# Changes to a minibinder against a KGK family protein

The target is a KGK family protein from unclassified Okeania.

Target sequence: MDNTFQVLECDTDILMIGKDTFTVELFKELTVEKIKIYFNERFILHQANKNFNQNIHSYSMFNLFSRNIIKIVDNSVEFQLQNIELIFPPEGMECKVLKLGDSEWQTGKMRIHVMVAGSSVRVIKLEFCYDEPLQQESPLDDIRQRENYQQLLNNQ

Starting binder sequence: MEFPFNDIVRRADEDVTKDPKGIKIDVSLVLHLRPGQDIRVVFNKLERFLDKVAANQDQSPEEIKELFERIMAE

Computed backbone of the complex, before any changes:
Amino acid sequence: MDNTFQVLECDTDILMIGKDTFTVELFKELTVEKIKIYFNERFILHQANKNFNQNIHSYSMFNLFSRNIIKIVDNSVEFQLQNIELIFPPEGMECKVLKLGDSEWQTGKMRIHVMVAGSSVRVIKLEFCYDEPLQQESPLDDIRQRENYQQLLNNQ
Amino acid sequence: MEFPFNDIVRRADEDVTKDPKGIKIDVSLVLHLRPGQDIRVVFNKLERFLDKVAANQDQSPEEIKELFERIMAE
Repeated sequence: MDNTFQVLECDTDILMIGKDTFTVELFKELTVEKIKIYFNERFILHQANKNFNQNIHSYSMFNLFSRNIIKIVDNSVEFQLQNIELIFPPEGMECKVLKLGDSEWQTGKMRIHVMVAGSSVRVIKLEFCYDEPLQQESPLDDIRQRENYQQLLNNQ
Repeated sequence: MEFPFNDIVRRADEDVTKDPKGIKIDVSLVLHLRPGQDIRVVFNKLERFLDKVAANQDQSPEEIKELFERIMAE
């Protein structure tokens, strides 16, 4: 589906999101930690709806996956939620990457896939979609660069 | 957000004809999270969806899909 997204295999690559920088490894760890906090802590969510039948909600990961049986067809089919895959965000978010061995940041979009099952949270993969591929310099490319520079000077 | 209700029901209907006692299907759900969404709100909506489906047996797959889309869009 998104054939332009590539998996970042190297945990030592560096991501820049806004002003913050992370190794891929650290970003994965922080993502897992944040999601575990949401799933393993009891939170009280107050809804703005003033209907009395909507109670103050608390939830945890165990509550979500402990709901076992949802019947869809007259007792013939029951299903249980086994896992949830989170894709954050599906369109990708603006990001720069500095791959191990490179000297320049590359711009693009990143997204992360996280599996949640029972009490387990783990990163499946972190993907990156480059905005533009790097071009190798050539004599023809040099000529184009000089011509573009001259054009800018002339038009000013 | 994709929950494959129609495929689950189709597979279940095929398997039920093979096993008259009924079947249990483990379901995987894929959630797309976007910037600005609070994951706690998303999971609260999911829990509310599951509670409503569990409370109303005999729903059609189309009704369940519509309920899911409505709750998740809130």

All structures and outcomes described here are computed rather than measured, and real binding may differ.

## Step 1: Leu31Ala

Leu31 lies in the binder's second strand, with unknown contacts because the starting design cannot be placed reliably on the target. The Leu31Ala variant loses predicted affinity and is set aside. Its placement is also uncertain, so the loss of useful hydrophobic bulk is only a possible explanation.

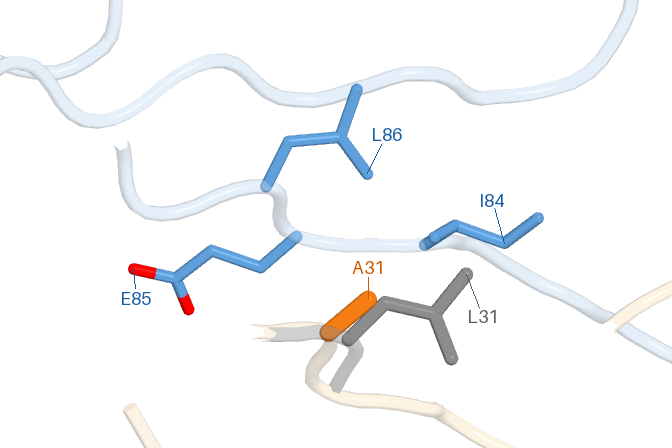
Leu31Ala, with the old side chain in gray, the new one in orange, and target Ile84, Glu85 and Leu86 in blue. Only one of the repeated predictions is pictured each time, with dashes for its possible hydrogen bonds; the text goes by what most predictions agree on, which may be fewer bonds.

## Step 2: Glu47Tyr

An aromatic ring replaces the acidic side chain of Glu47, which lies in the binder's first helix and has no established partner. The model expects binding to hold roughly level. The complex remains unresolved, and the starting design stays the running best.

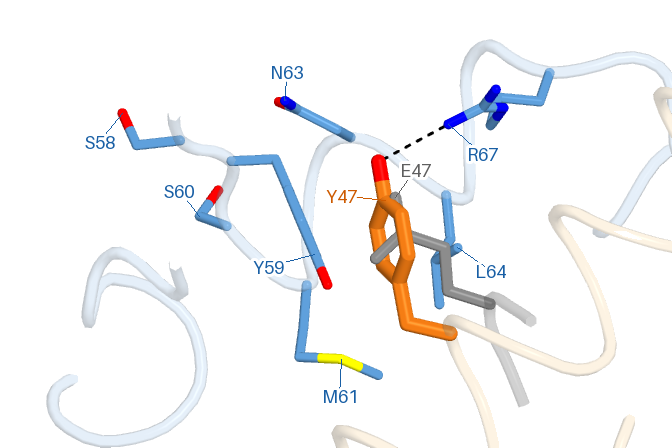
Glu47Tyr, with target residues including Tyr59, Leu64 and Arg67.

## Step 3: Leu29Ile + Ile39Phe

This step reshapes Leu29 in the binder's strand and enlarges Ile39 in its helix, neither with known contacts. The pair does little to predicted binding and is dropped. No dependable arrangement emerges to show what either change does.

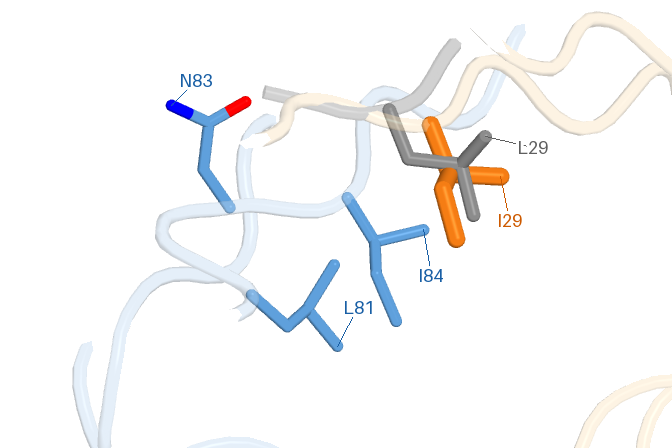
Leu29Ile, with target Leu81, Asn83 and Ile84.

## Step 4: Glu47Gln + Gln57Pro

The binder loses the charge of helix residue Glu47, and a rigid proline replaces loop residue Gln57; their partners are unknown. In sum, the predicted effect is about neutral. The binder still lacks a clear position, and neither change is kept.

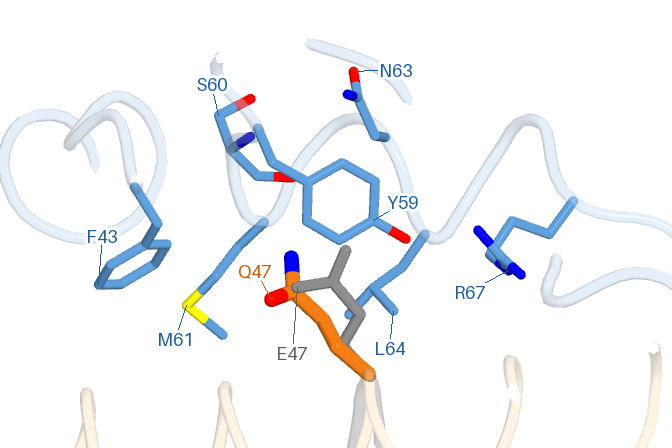
Glu47Gln, with target residues including Phe43, Tyr59 and Leu64.

## Step 5: Gly22Ser + Leu33Ile

Binder strand residue Gly22 acquires a small polar side chain, and loop residue Leu33 becomes its beta-branched isomer. Neither has assignable contacts. Following these changes, the binder is expected to bind about as strongly as before. Its placement stays doubtful, and the starting design is retained.

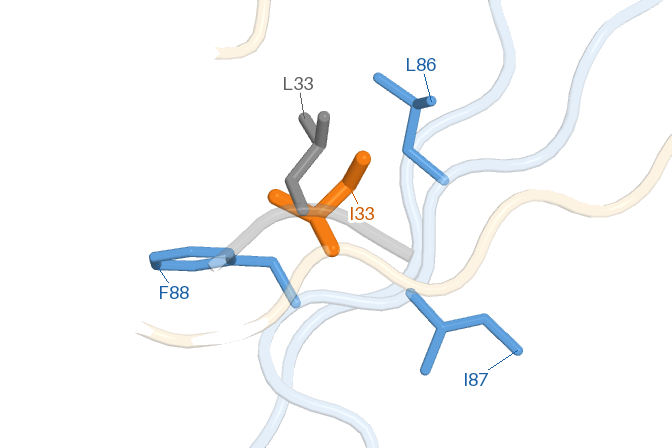
Leu33Ile, with target Leu86, Ile87 and Phe88.

## Step 6: Pro35Leu

Pro35, a binder loop residue with no known partner, becomes a larger, more flexible leucine. The variant gains predicted affinity and becomes the running best. The binder now takes a definite position, with Leu35 against target Phe88 and Pro89, a hydrophobic contact that may help settle it.

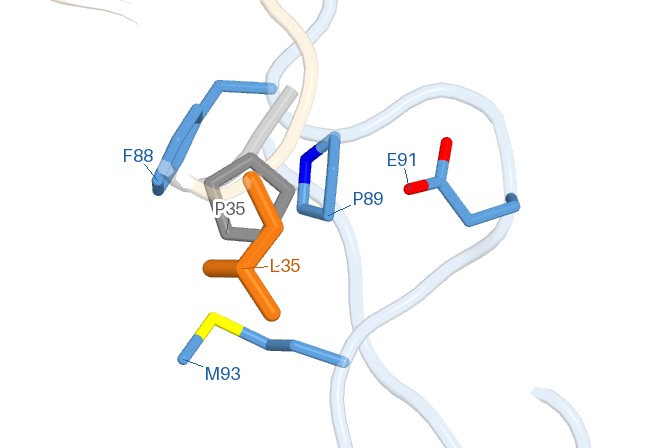
Pro35Leu, with target Phe88, Pro89, Glu91 and Met93.

## Step 7: Arg34Lys + Gln59Met

In the binder's loops, Arg34 rests on target Pro90, while Gln59 grazes target Lys71, Ile72 and Val73. For Arg34Lys + Gln59Met, the model expects binding to fall, and both are discarded. Reliable placement is lost although lysine preserves the positive charge; the cost cannot be assigned to either change alone.

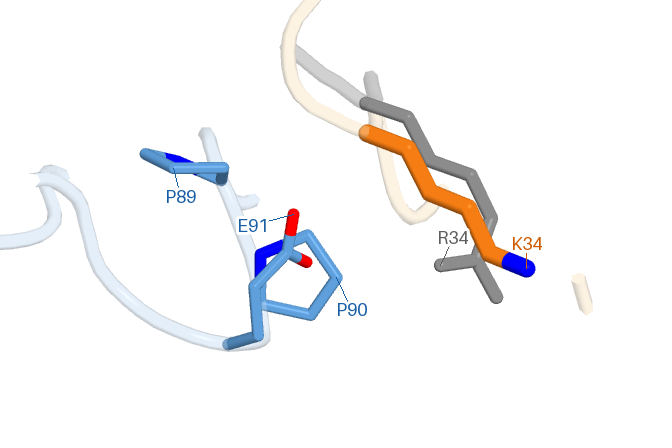
Arg34Lys, with target Pro89, Pro90 and Glu91.

## Step 8: Glu47Tyr

Tyrosine again replaces binder Glu47, which now forms a salt bridge with target Arg42 and lies against Tyr59 and Leu64. The change reduces predicted binding and is dropped. The complex becomes uncertain, perhaps because tyrosine cannot supply the charge pairing. In step 2, there may have been no settled interaction to lose.

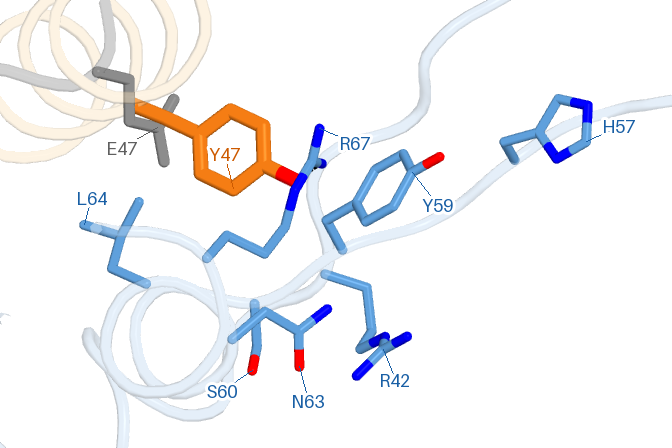
Glu47Tyr, with target residues including Arg42, Tyr59 and Leu64.

## Step 9: Ile39Leu

Binder helix residue Ile39 meets Ile35 and Tyr38 on a target helix. Replacing it with leucine amounts to a predicted setback, so isoleucine stays. The variant has no trustworthy placement, and since both side chains are hydrophobic and equally large, shape probably matters here.

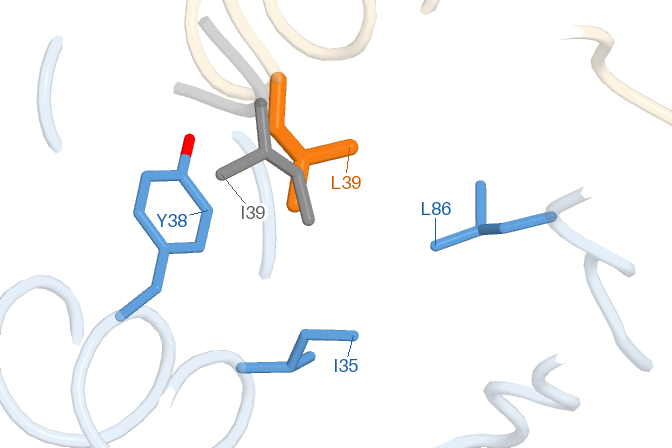
Ile39Leu, with target Ile35, Tyr38 and Leu86.

## Step 10: Arg34Trp

Binder Arg34, still against target Pro90, becomes tryptophan. Following this change, the binder is predicted to bind more weakly, and arginine is retained. The model no longer settles on an arrangement, possibly because a broad, rigid ring suits this target loop less than a flexible, charged chain.

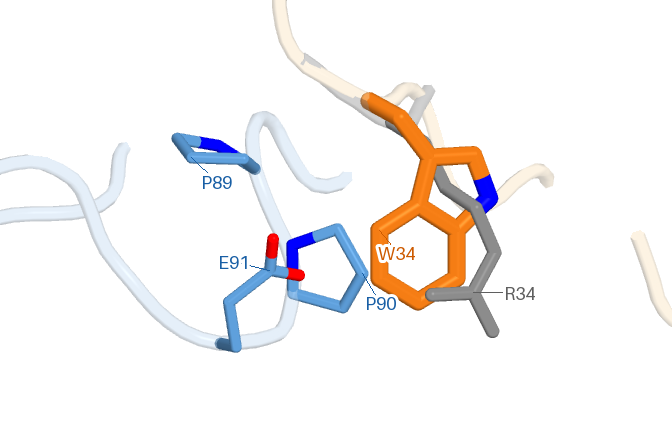
Arg34Trp, with target Pro89, Pro90 and Glu91.

## Step 11: Asp26Asn + Val53Ala

Binder strand residue Asp26 touches and hydrogen-bonds to target Gln82, while helix residue Val53 contacts target Ile70. The Asp26Asn + Val53Ala variant gains predicted affinity and becomes the running best.

Asn26 stays against Gln82 without the hydrogen bond, and Ala53 still reaches Ile70. Elsewhere, binder Gln59 gains a hydrogen bond to the backbone of target Lys71, and binder Ile39 leaves target Ile35. Removing a charge or trimming the helix may ease the fit, but the two effects cannot be separated.

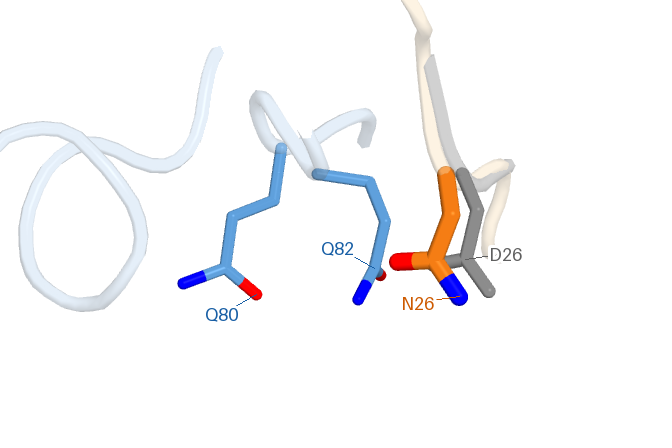
Asp26Asn, with target Gln80 and Gln82.

## Step 12: Leu35Pro

Binder Leu35, which lies against target Phe88, Pro89 and Met93, reverts to proline. The model expects binding to rise sharply, making this the running best.

Pro35 only brushes Phe88 and Pro89, but the whole binder shifts. Its Lys21 gains a backbone hydrogen bond with target Ser76, and its Leu29 and Val30 meet target Leu81 and Glu85. Binder Arg40, Phe43 and Glu47 lose contact with target Tyr38, Phe39 and Leu64, respectively. Proline may stiffen the loop in a way that favors strand pairing. Given step 6, that benefit appears to depend on one or both changes from step 11.

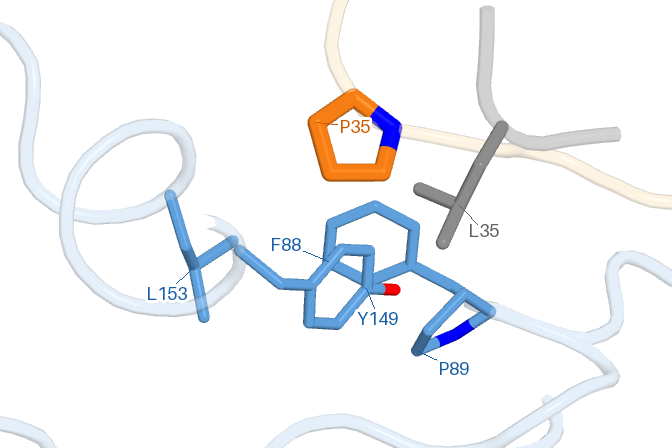
Leu35Pro, with the old binder laid onto the new pose, and target Phe88, Pro89, Tyr149 and Leu153.

## Step 13: Ala54Leu

Binder helix residue Ala54 sits against target Ile72. Enlarging it to leucine greatly reduces predicted binding, so alanine stays.

The binder moves, and Leu54 instead meets target Leu45 and Gln47 and forms a backbone hydrogen bond with Ala48. The helix gains other contacts, but those that binder Lys21, Leu29 and Val30 acquired in step 12 disappear. Leucine is probably too large for the previous arrangement.

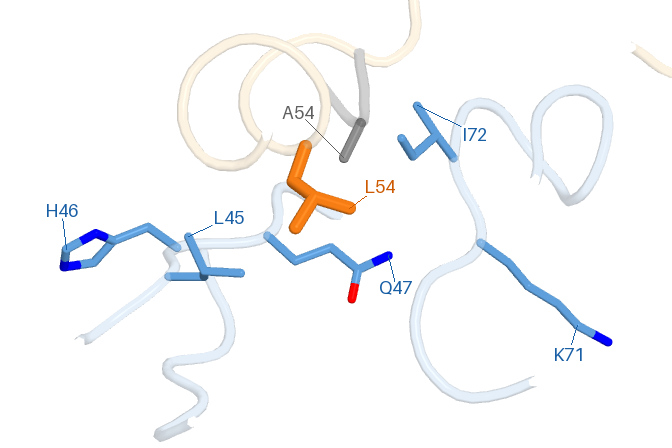
Ala54Leu, with the old binder laid onto the new pose, and target residues including Leu45, Gln47 and Ile72.

## Step 14: Asn26Ser + Ser28Gln

On the binder's strand, Asn26 touches target Gln82 and Ser28 hydrogen-bonds to target Asn83. Shortening the first and lengthening the second is a large predicted setback, and neither change is kept. The binder can no longer be placed reliably. Side-chain length may matter along this polar stretch, though either change could be responsible.

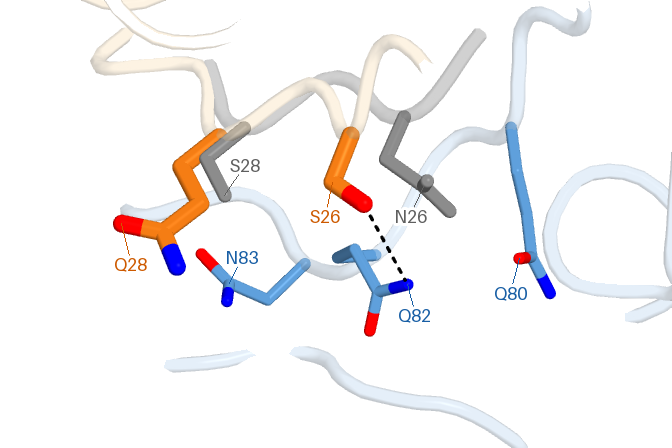
Asn26Ser + Ser28Gln, with target Gln80, Gln82 and Asn83.

## Step 15: Phe43Tyr

Binder helix residue Phe43, nestled among target Phe43, Met61 and Leu64, acquires a hydroxyl group. Following this change, the binder is expected to bind far more weakly, and phenylalanine is retained.

In a shifted complex, Tyr43 contacts target Phe39 and Leu64 and hydrogen-bonds to the Ser60 backbone. Binder Phe3, Ile8 and Ala12 gain contacts, but Lys21, Val30 and Asp38 lose their links to target Ser76, Glu85 and Tyr38. The hydroxyl probably suits the original hydrophobic patch poorly.

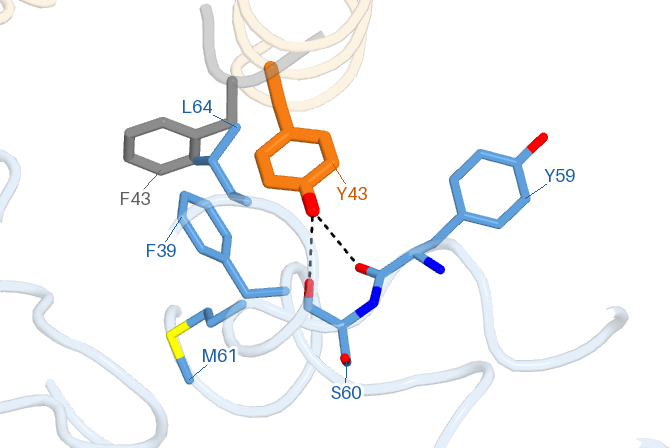
Phe43Tyr, with the old binder laid onto the new pose, and target residues including Phe39, Ser60 and Leu64.

## Step 16: Val27Arg

Binder strand residue Val27 lies against target Phe79 and Leu81 and shares backbone hydrogen bonds with Gln80 and Gln82. The Val27Arg variant loses much of its predicted affinity and is discarded. No clear arrangement survives, plausibly because a long, charged chain fits badly on the hydrophobic face of the paired strands.

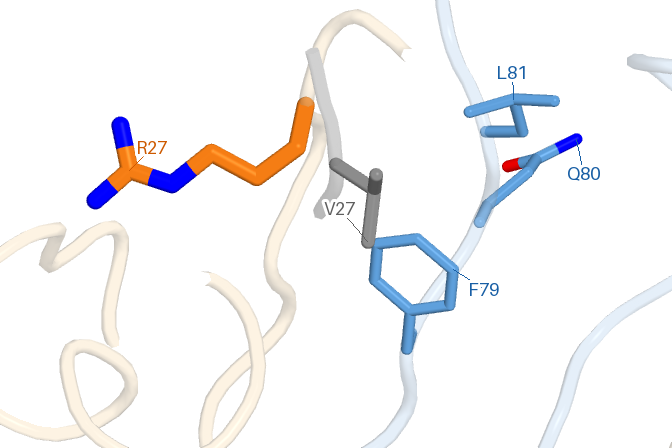
Val27Arg, with target Phe79, Gln80 and Leu81.

## Step 17: Ser28Asn

Binder Ser28 hydrogen-bonds to target Asn83. For Ser28Asn, the model expects binding to hold about level, so serine stays.

Asn28 touches Asn83 and hydrogen-bonds to both it and target Gln82. Binder Phe43 and Phe49 gain contacts with target Leu45 and Phe79, while binder Asp51 loses its hydrogen bond to target Asn49. Either small polar residue seems adequate at position 28.

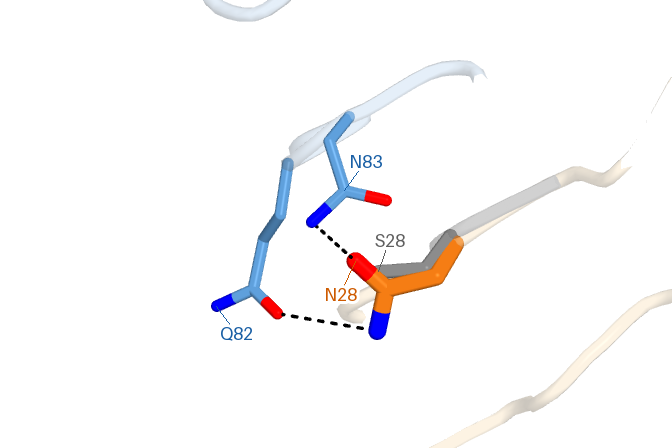
Ser28Asn, with target Gln82 and Asn83.

## Step 18: Arg34Glu

Binder Arg34 now rests on target Pro90 and Glu91, forming a salt bridge with the latter. Reversing its charge greatly reduces predicted binding, and the change is dropped.

Glu34 still touches Pro90 but brings a negative charge close to Glu91, so repulsion probably replaces attraction. As the binder shifts, its Pro35 and Phe49 gain contacts, while Val30 and Asp51 lose their links to target Glu85 and Asn49.

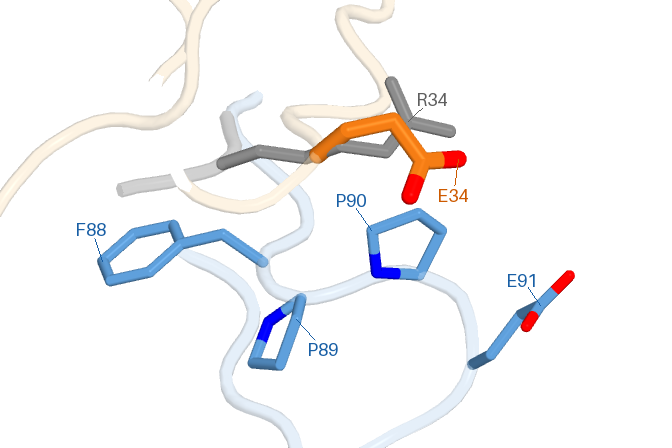
Arg34Glu, with target Phe88, Pro89, Pro90 and Glu91.

## The overall best design and what the target favors

The overall best design comes from step 12 and is predicted to bind far better than the start. Because position 35 returns to proline, it differs only by Asp26Asn + Val53Ala, which share the credit.

Final binder sequence: MEFPFNDIVRRADEDVTKDPKGIKINVSLVLHLRPGQDIRVVFNKLERFLDKAAANQDQSPEEIKELFERIMAE

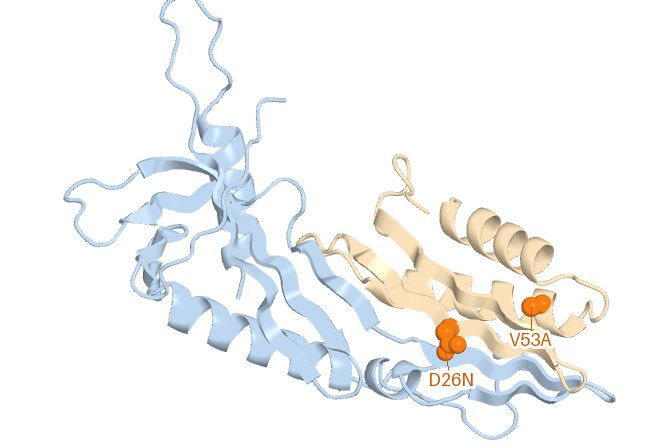
The final complex, with the target in pale blue, the binder in pale orange, and the side chains of Asp26Asn + Val53Ala as orange spheres.

The predictions favor a binder whose backbone, from Lys21 to Leu33, pairs with the target from Ser76 to Ile87. Hydrophobic side chains at binder positions 25, 27, 29, 31 and 33 cover target Phe79, Leu81, Ile84, Leu86 and Phe88. Serine or asparagine suits binder position 28, beside target Asn83, and arginine suits position 34, opposite target Glu91.

On the binder's helix, the predictions favor isoleucine at 39, against target Tyr38, Phe39 and Met61, and phenylalanine at 43, against target Phe43, Met61 and Leu64. Binder Leu46 and Leu50 add cover over target Phe79, and binder Arg40 pairs with target Glu41, although no step varies these three. Alanine is favored at binder position 54, as is alanine at 53 together with asparagine at 26.

The clearest changes to avoid in the binder are arginine at 27, a negative charge at 34, a hydroxyl on the ring at 43, added bulk at 54, and Asn26Ser + Ser28Gln. In these predictions, new contacts elsewhere do not make up for disturbing the paired strands.